Shaping a nanobody against an aldehyde-activating protein

A lysine stands out on one face of the aldehyde-activating protein from Seohaeicola zhoushanensis. It sits on a β-strand, offering a positive charge at the end of a long aliphatic stem, with hydrophobic residues and a short helix nearby. This face is the target of the nanobody (VHH) examined here. All structures are computed, and each outcome reflects a prediction about the interface, not a measured affinity.

Target sequence: MRFTLRDAPESFGACHCTICQRISGGVNLSFNVEAAQIEITGLDAVRSYRSSEWAERSFCGTCGANLWYRSVTPSDAPHGYSIAFGALDDKSGMVFAKEICVETKPAAYAFAGTHPRLTSEEAFA

Starting nanobody: QVQLQESGGGLVQAGGSLRLSCAASGNSIGGSSMGWYRQAPGKEREFVAAIAGSGRTLYADSVKGRFTISRDNAKNTVYLQMNSLKPEDTAVYYCASFFSDYWGQGTQVTVSS

Residues are numbered sequentially along each chain, not by an antibody scheme. The lysine is target K98, and in the starting model it forms a salt bridge with D101 of the binder's CDR3. In the same loop, F98 rests against target K98, P116 and L118, F99 meets target F124, and Y102 lies along target residues 7 to 9. From the framework, Y37 hydrogen-bonds to the backbone of target A97, F47 covers target H115 and P116, and W103 contacts target E10 and S11.

Every replacement is made in the binder. Each mutant is built on, and compared with, the best design so far, called the baseline.

Mutant 1. F98W, in CDR3, is predicted to be neutral. The phenylalanine contacts target K98, P116 and L118. Tryptophan keeps K98 and L118, gives up P116 and reaches I100 and A123. The larger ring appears to exchange one set of nonpolar contacts for another of similar value, and the baseline stays unchanged.

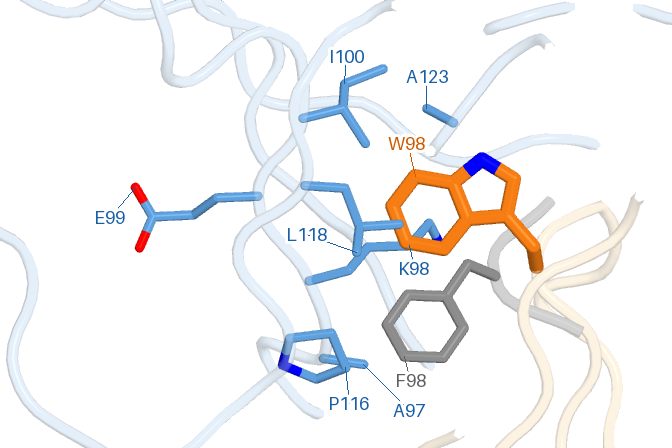
F98W is shown near target K98, I100, P116, L118 and A123, with the old side chain gray, the new one orange and the target's residues blue. Dashes in these pictures mark polar contacts in a single prediction; the text counts only contacts that most of the models share.

Mutant 2. With A52L, in CDR2, predicted affinity rises. Alanine makes no lasting contact with the target, whereas leucine reaches target L118 and E122. Binder R45, in the framework, also gains a contact with target V95. The longer nonpolar side chain probably fills unused space beside L118 and the aliphatic part of the glutamate. A52L joins the baseline.

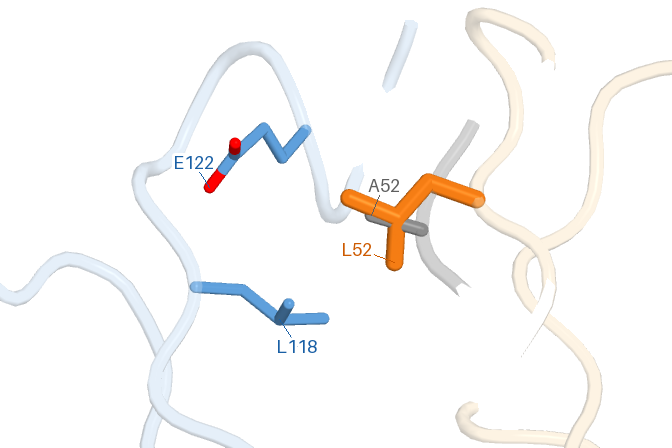
A52L is shown with target L118 and E122.

Mutant 3. G53S, at the next CDR2 position, is predicted to be deleterious. Glycine has no stable contact, and serine adds a hydrogen bond to the backbone of target A125. Elsewhere, however, binder D101 loses its backbone hydrogen bond with target E10, and binder Y102 loses its hold on target D7. The new bond may come with a shift in the pose that costs more than it returns. Glycine is retained.

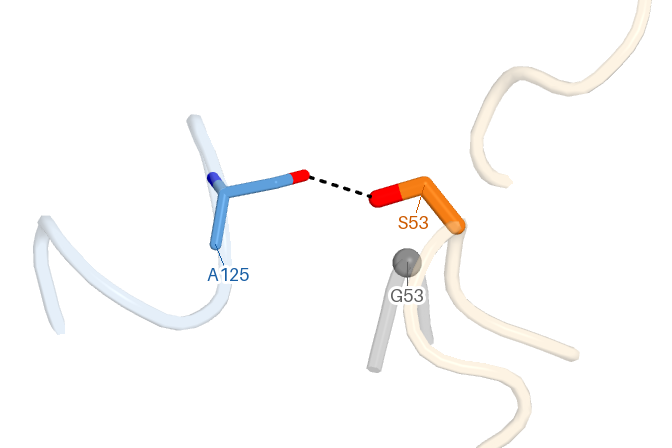
G53S is shown with target A125.

Mutant 4. L52M/L58W, both in CDR2, scores far below the baseline. Before the change, binder L52 lies against target L118 and E122, while binder L58 only grazes target P116 and L118. Afterward the model finds no reliable placement for the nanobody, so there are no new contacts to interpret. Tryptophan may be too bulky here, or methionine may fit less well than leucine, but the pair cannot distinguish these possibilities. Neither is kept.

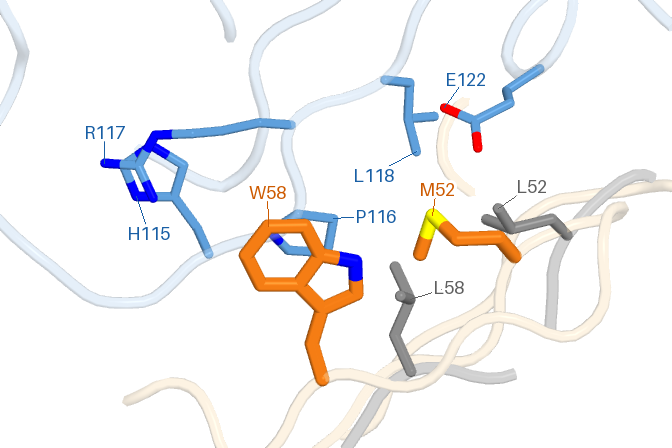
L52M/L58W is shown with target H115, P116, R117, L118 and E122.

Mutant 5. Predicted affinity falls sharply with F99Q/S100N, in CDR3. In the baseline, binder F99 hydrogen-bonds through its backbone to target N32 and rests its ring on target F124, while binder S100 just brushes target S11. The mutant has no dependable binding geometry. Placing a polar amide on a hydrophobic surface is a plausible cost, although the asparagine could also contribute. The baseline stands.

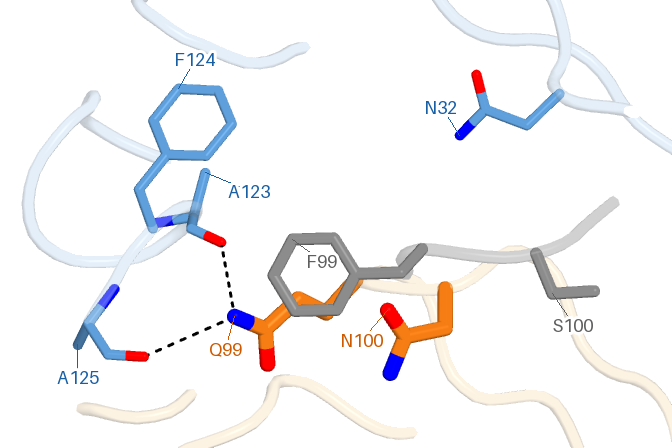
F99Q/S100N is shown with target N32, A123, F124 and A125.

Mutant 6. D101G is predicted to be very harmful. This CDR3 aspartate forms the salt bridge with target K98, hydrogen-bonds to target S11 and the backbone of N32, and contacts F31. Its own backbone pairs with that of target E10. With glycine, the complex can no longer be modelled with confidence. Removing the carboxylate probably eliminates several polar links at once, and glycine may also loosen the loop. Aspartate stays.

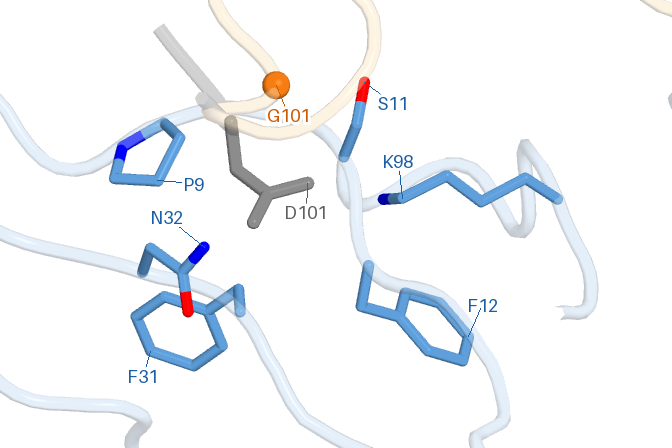
D101G is shown with target S11, F31, N32 and K98.

Mutant 7. For the CDR3 pair F99W/Y102E, predicted affinity is much lower. Binder F99 contacts target N32 and F124. Binder Y102 hydrogen-bonds to the backbone of target D7 and spreads over D7, A8, P9, V33 and Q37. No credible pose emerges once both are replaced. Glutamate removes a broad aromatic surface and brings negative charge near an aspartate, while tryptophan demands more room at position 99. Either could be responsible, and both are discarded.

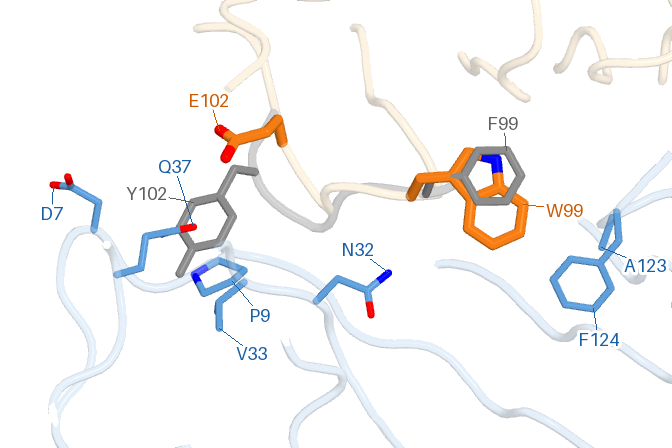
F99W/Y102E is shown with target D7, P9, N32, V33, Q37 and F124.

Mutant 8. F99W/D101L is predicted to be strongly deleterious. The baseline's contacts from binder F99 to target F124 and from binder D101 to target S11, N32 and K98 give way to an uncertain pose. Leucine is close to aspartate in size, but its side chain can form neither a salt bridge nor a hydrogen bond. Because tryptophan again arrives with a second replacement, its own effect remains unknown. The baseline is unchanged.

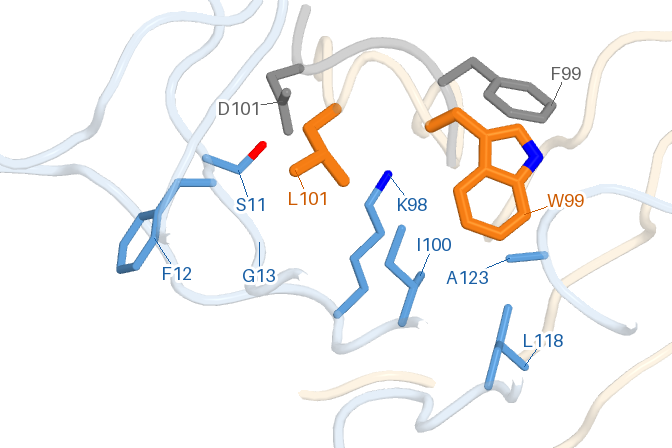
F99W/D101L is shown with target S11, K98, I100, L118 and A123.

Mutant 9. F98L/F99M, in CDR3, scores above the baseline. At binder position 98, ring contacts with target P116 and L118 are exchanged for a backbone hydrogen bond to target K98. Binder M99 preserves the backbone bond to target N32 and lies against target K98, I100 and A123 in place of F124. Two slimmer side chains may let the loop settle closer to the target strand, though neither can be credited alone.

Binder D101 loses its backbone bond to target E10 and its packing against S11, and binder Y102 loses its bond to target D7. Both bonds also disappear in mutant 3, so their loss need not decide an outcome. The two replacements enter the baseline.

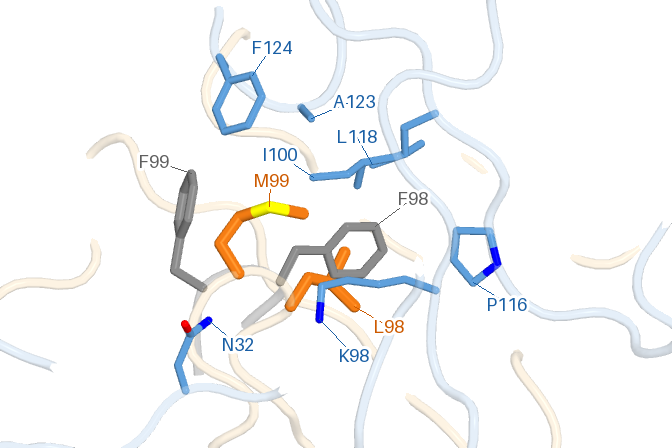
F98L/F99M is shown with target N32, K98, I100, P116, L118, A123 and F124.

Mutant 10. With M99Y, predicted affinity falls steeply. Tyrosine keeps the backbone hydrogen bond to target N32 but loses the methionine's contacts with target K98, I100 and A123. Phenylalanine is accommodated here in earlier baselines, so an aromatic ring is not in itself excluded. The added hydroxyl, or the fit of a rigid ring beside binder L98, is a more likely difficulty. Methionine remains.

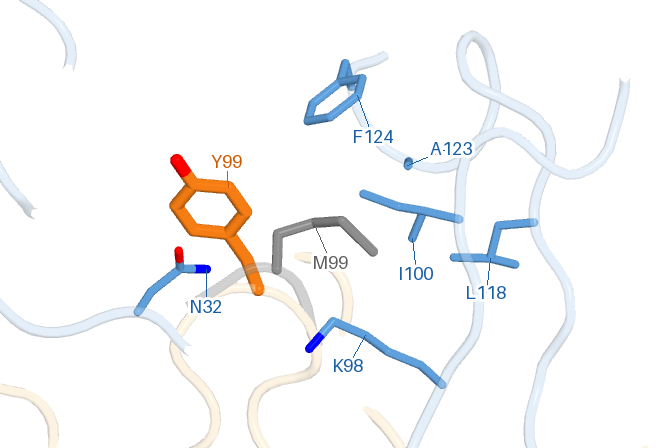
M99Y is shown with target N32, K98, I100, A123 and F124.

Mutant 11. S32W, in CDR1, is predicted to be beneficial. Neither serine nor tryptophan makes a persistent contact with the target, so the contacts do not explain the gain. An effect on the binder's own loop conformation is possible but unproven. S32W is carried into the baseline.

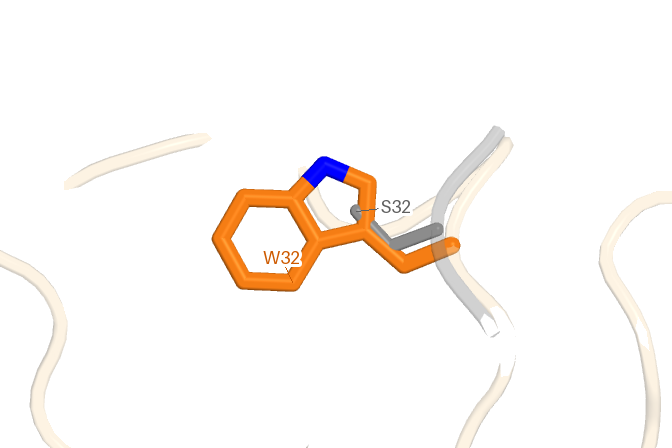
S32W is shown with no target residue close enough to be drawn.

Mutant 12. Predicted affinity is lower for L58M/D101I. In CDR2, methionine turns a glancing contact with target P116 and L118 into firmer packing on P116. In CDR3, isoleucine touches target N32 and E34 but gives up the aspartate's salt bridge to K98 and its hydrogen bonds to the backbone and side chain of N32. Binder W103 gains target V95, and binder Q1 loses a baseline contact with target E34. In light of mutant 6, the missing carboxylate is the likelier cause, although the two replacements are not separated. Neither is adopted.

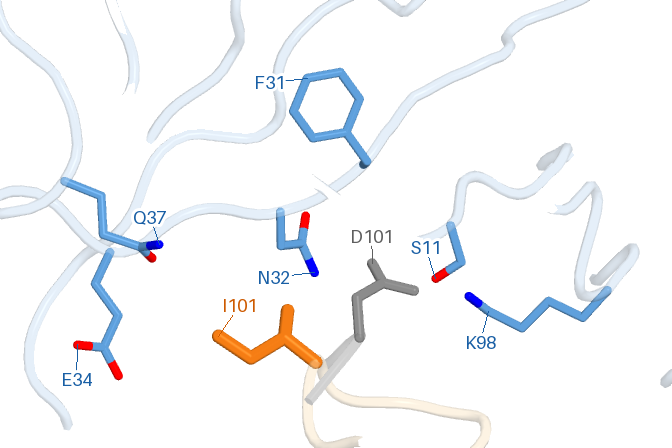
D101I is shown with target F31, N32, E34 and K98.

Mutant 13. S33N/S100Y is predicted to be harmless but no more helpful than the baseline residues. In CDR1, serine only skims target E122, whereas asparagine hydrogen-bonds to the backbone of E122 and A123. In CDR3, tyrosine replaces a faint contact with target N32 by packing against target A77 and P78. Binder W32 and Y102 also reach P78, while binder Q1 leaves target E34. The interface grows without a clear computed benefit, and the baseline is kept.

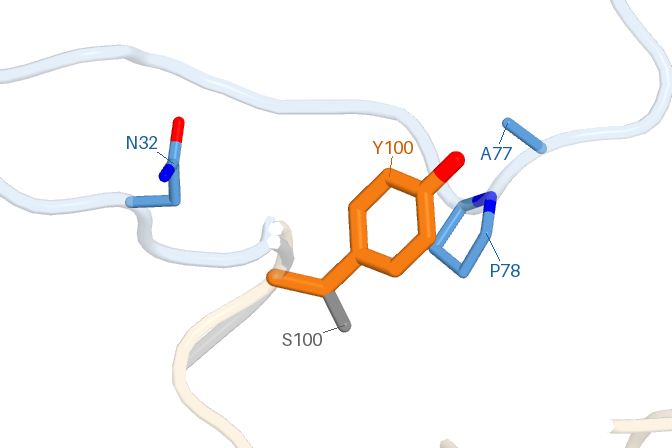
S100Y is shown with target N32, A77 and P78.

Mutant 14. R56K, in CDR2, leaves predicted affinity about the same. Arginine and lysine each form a salt bridge with target E122, which suggests that a positive charge on a long side chain serves here in either form. The baseline keeps arginine.

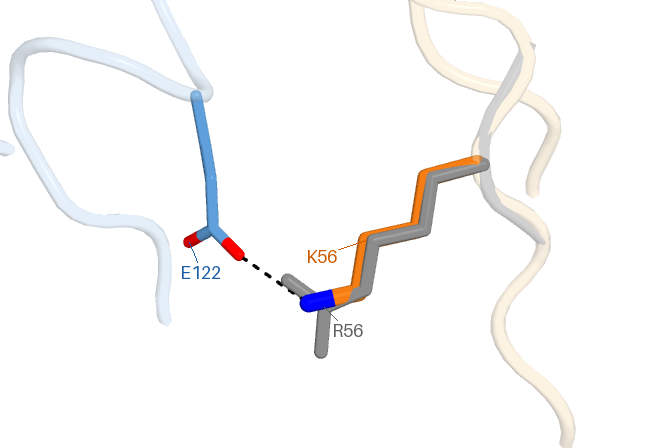
R56K is shown with target E122.

Mutant 15. S33N on its own scores level with the baseline. The serine's marginal contact with target E122 is replaced by a hydrogen bond to the backbone of target A123. Such a bond may do little more than substitute for one made with water, which would also fit mutant 13. Serine stays.

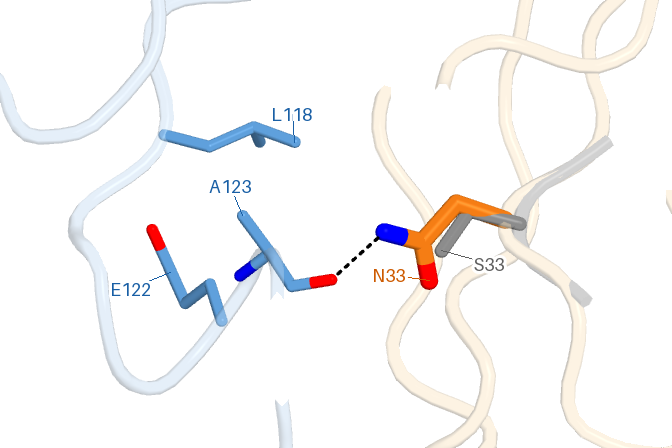
S33N is shown with target L118, E122 and A123.

Mutant 16. D101P is predicted to be severely deleterious. Proline touches target N32 but loses both hydrogen bonds to it, along with the salt bridge to target K98. Binder Q1 also loses target E34. Like glycine, leucine and isoleucine, proline cannot supply the carboxylate's interactions, and its ring may additionally strain CDR3. Aspartate is retained.

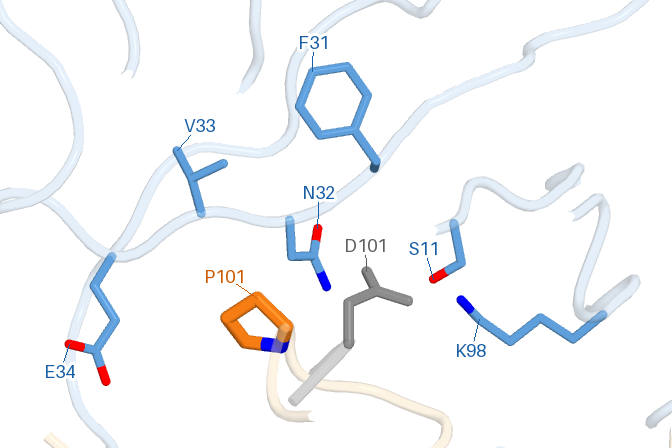
D101P is shown with target F31, N32, E34 and K98.

The best design overall is mutant 11, which carries S32W/A52L/F98L/F99M. It scores far above the starting nanobody, and its interface is predicted with confidence.

Final nanobody: QVQLQESGGGLVQAGGSLRLSCAASGNSIGGWSMGWYRQAPGKEREFVAAILGSGRTLYADSVKGRFTISRDNAKNTVYLQMNSLKPEDTAVYYCASLMSDYWGQGTQVTVSS

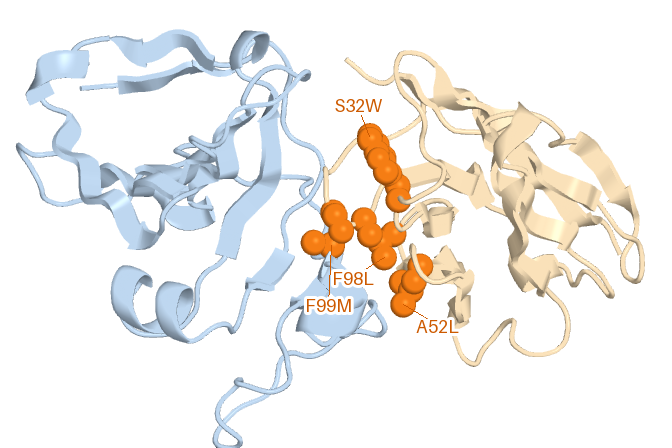
The final complex is shown with the target pale blue, the binder pale orange and the side chains that differ from the start as orange spheres.

The predictions favor a binder that meets target K98 and N32 with an aspartate at position 101, since every mutant lacking it scores lower. Beside it, they favor the nonpolar pair L98 and M99. In the final model, these binder residues hydrogen-bond through their backbones to target K98 and N32, while their side chains cover target P116, I100, A123 and F124. CDR2 is best served by leucine at 52 against target L118 and E122, glycine at 53, and either arginine or lysine at 56 to pair with E122. Tryptophan at binder position 32 is also favored, for reasons the contacts do not reveal.

Binder Y102 ends up against target E34, and the framework supports the interface with Y37 on target A97, R45 on E10 and V95, F47 on residues 114 to 116, and W103 on E10 and S11. None of these is tested by a single replacement.

The predictions argue against glycine, proline or an aliphatic side chain at binder position 101, tyrosine at 99 and serine at 53. Tryptophan at 58 or 99, glutamine at 99 and glutamate at 102 deserve caution, although they appear only in double mutants. Extra contacts from binder positions 33 and 100 bring no clear predicted gain.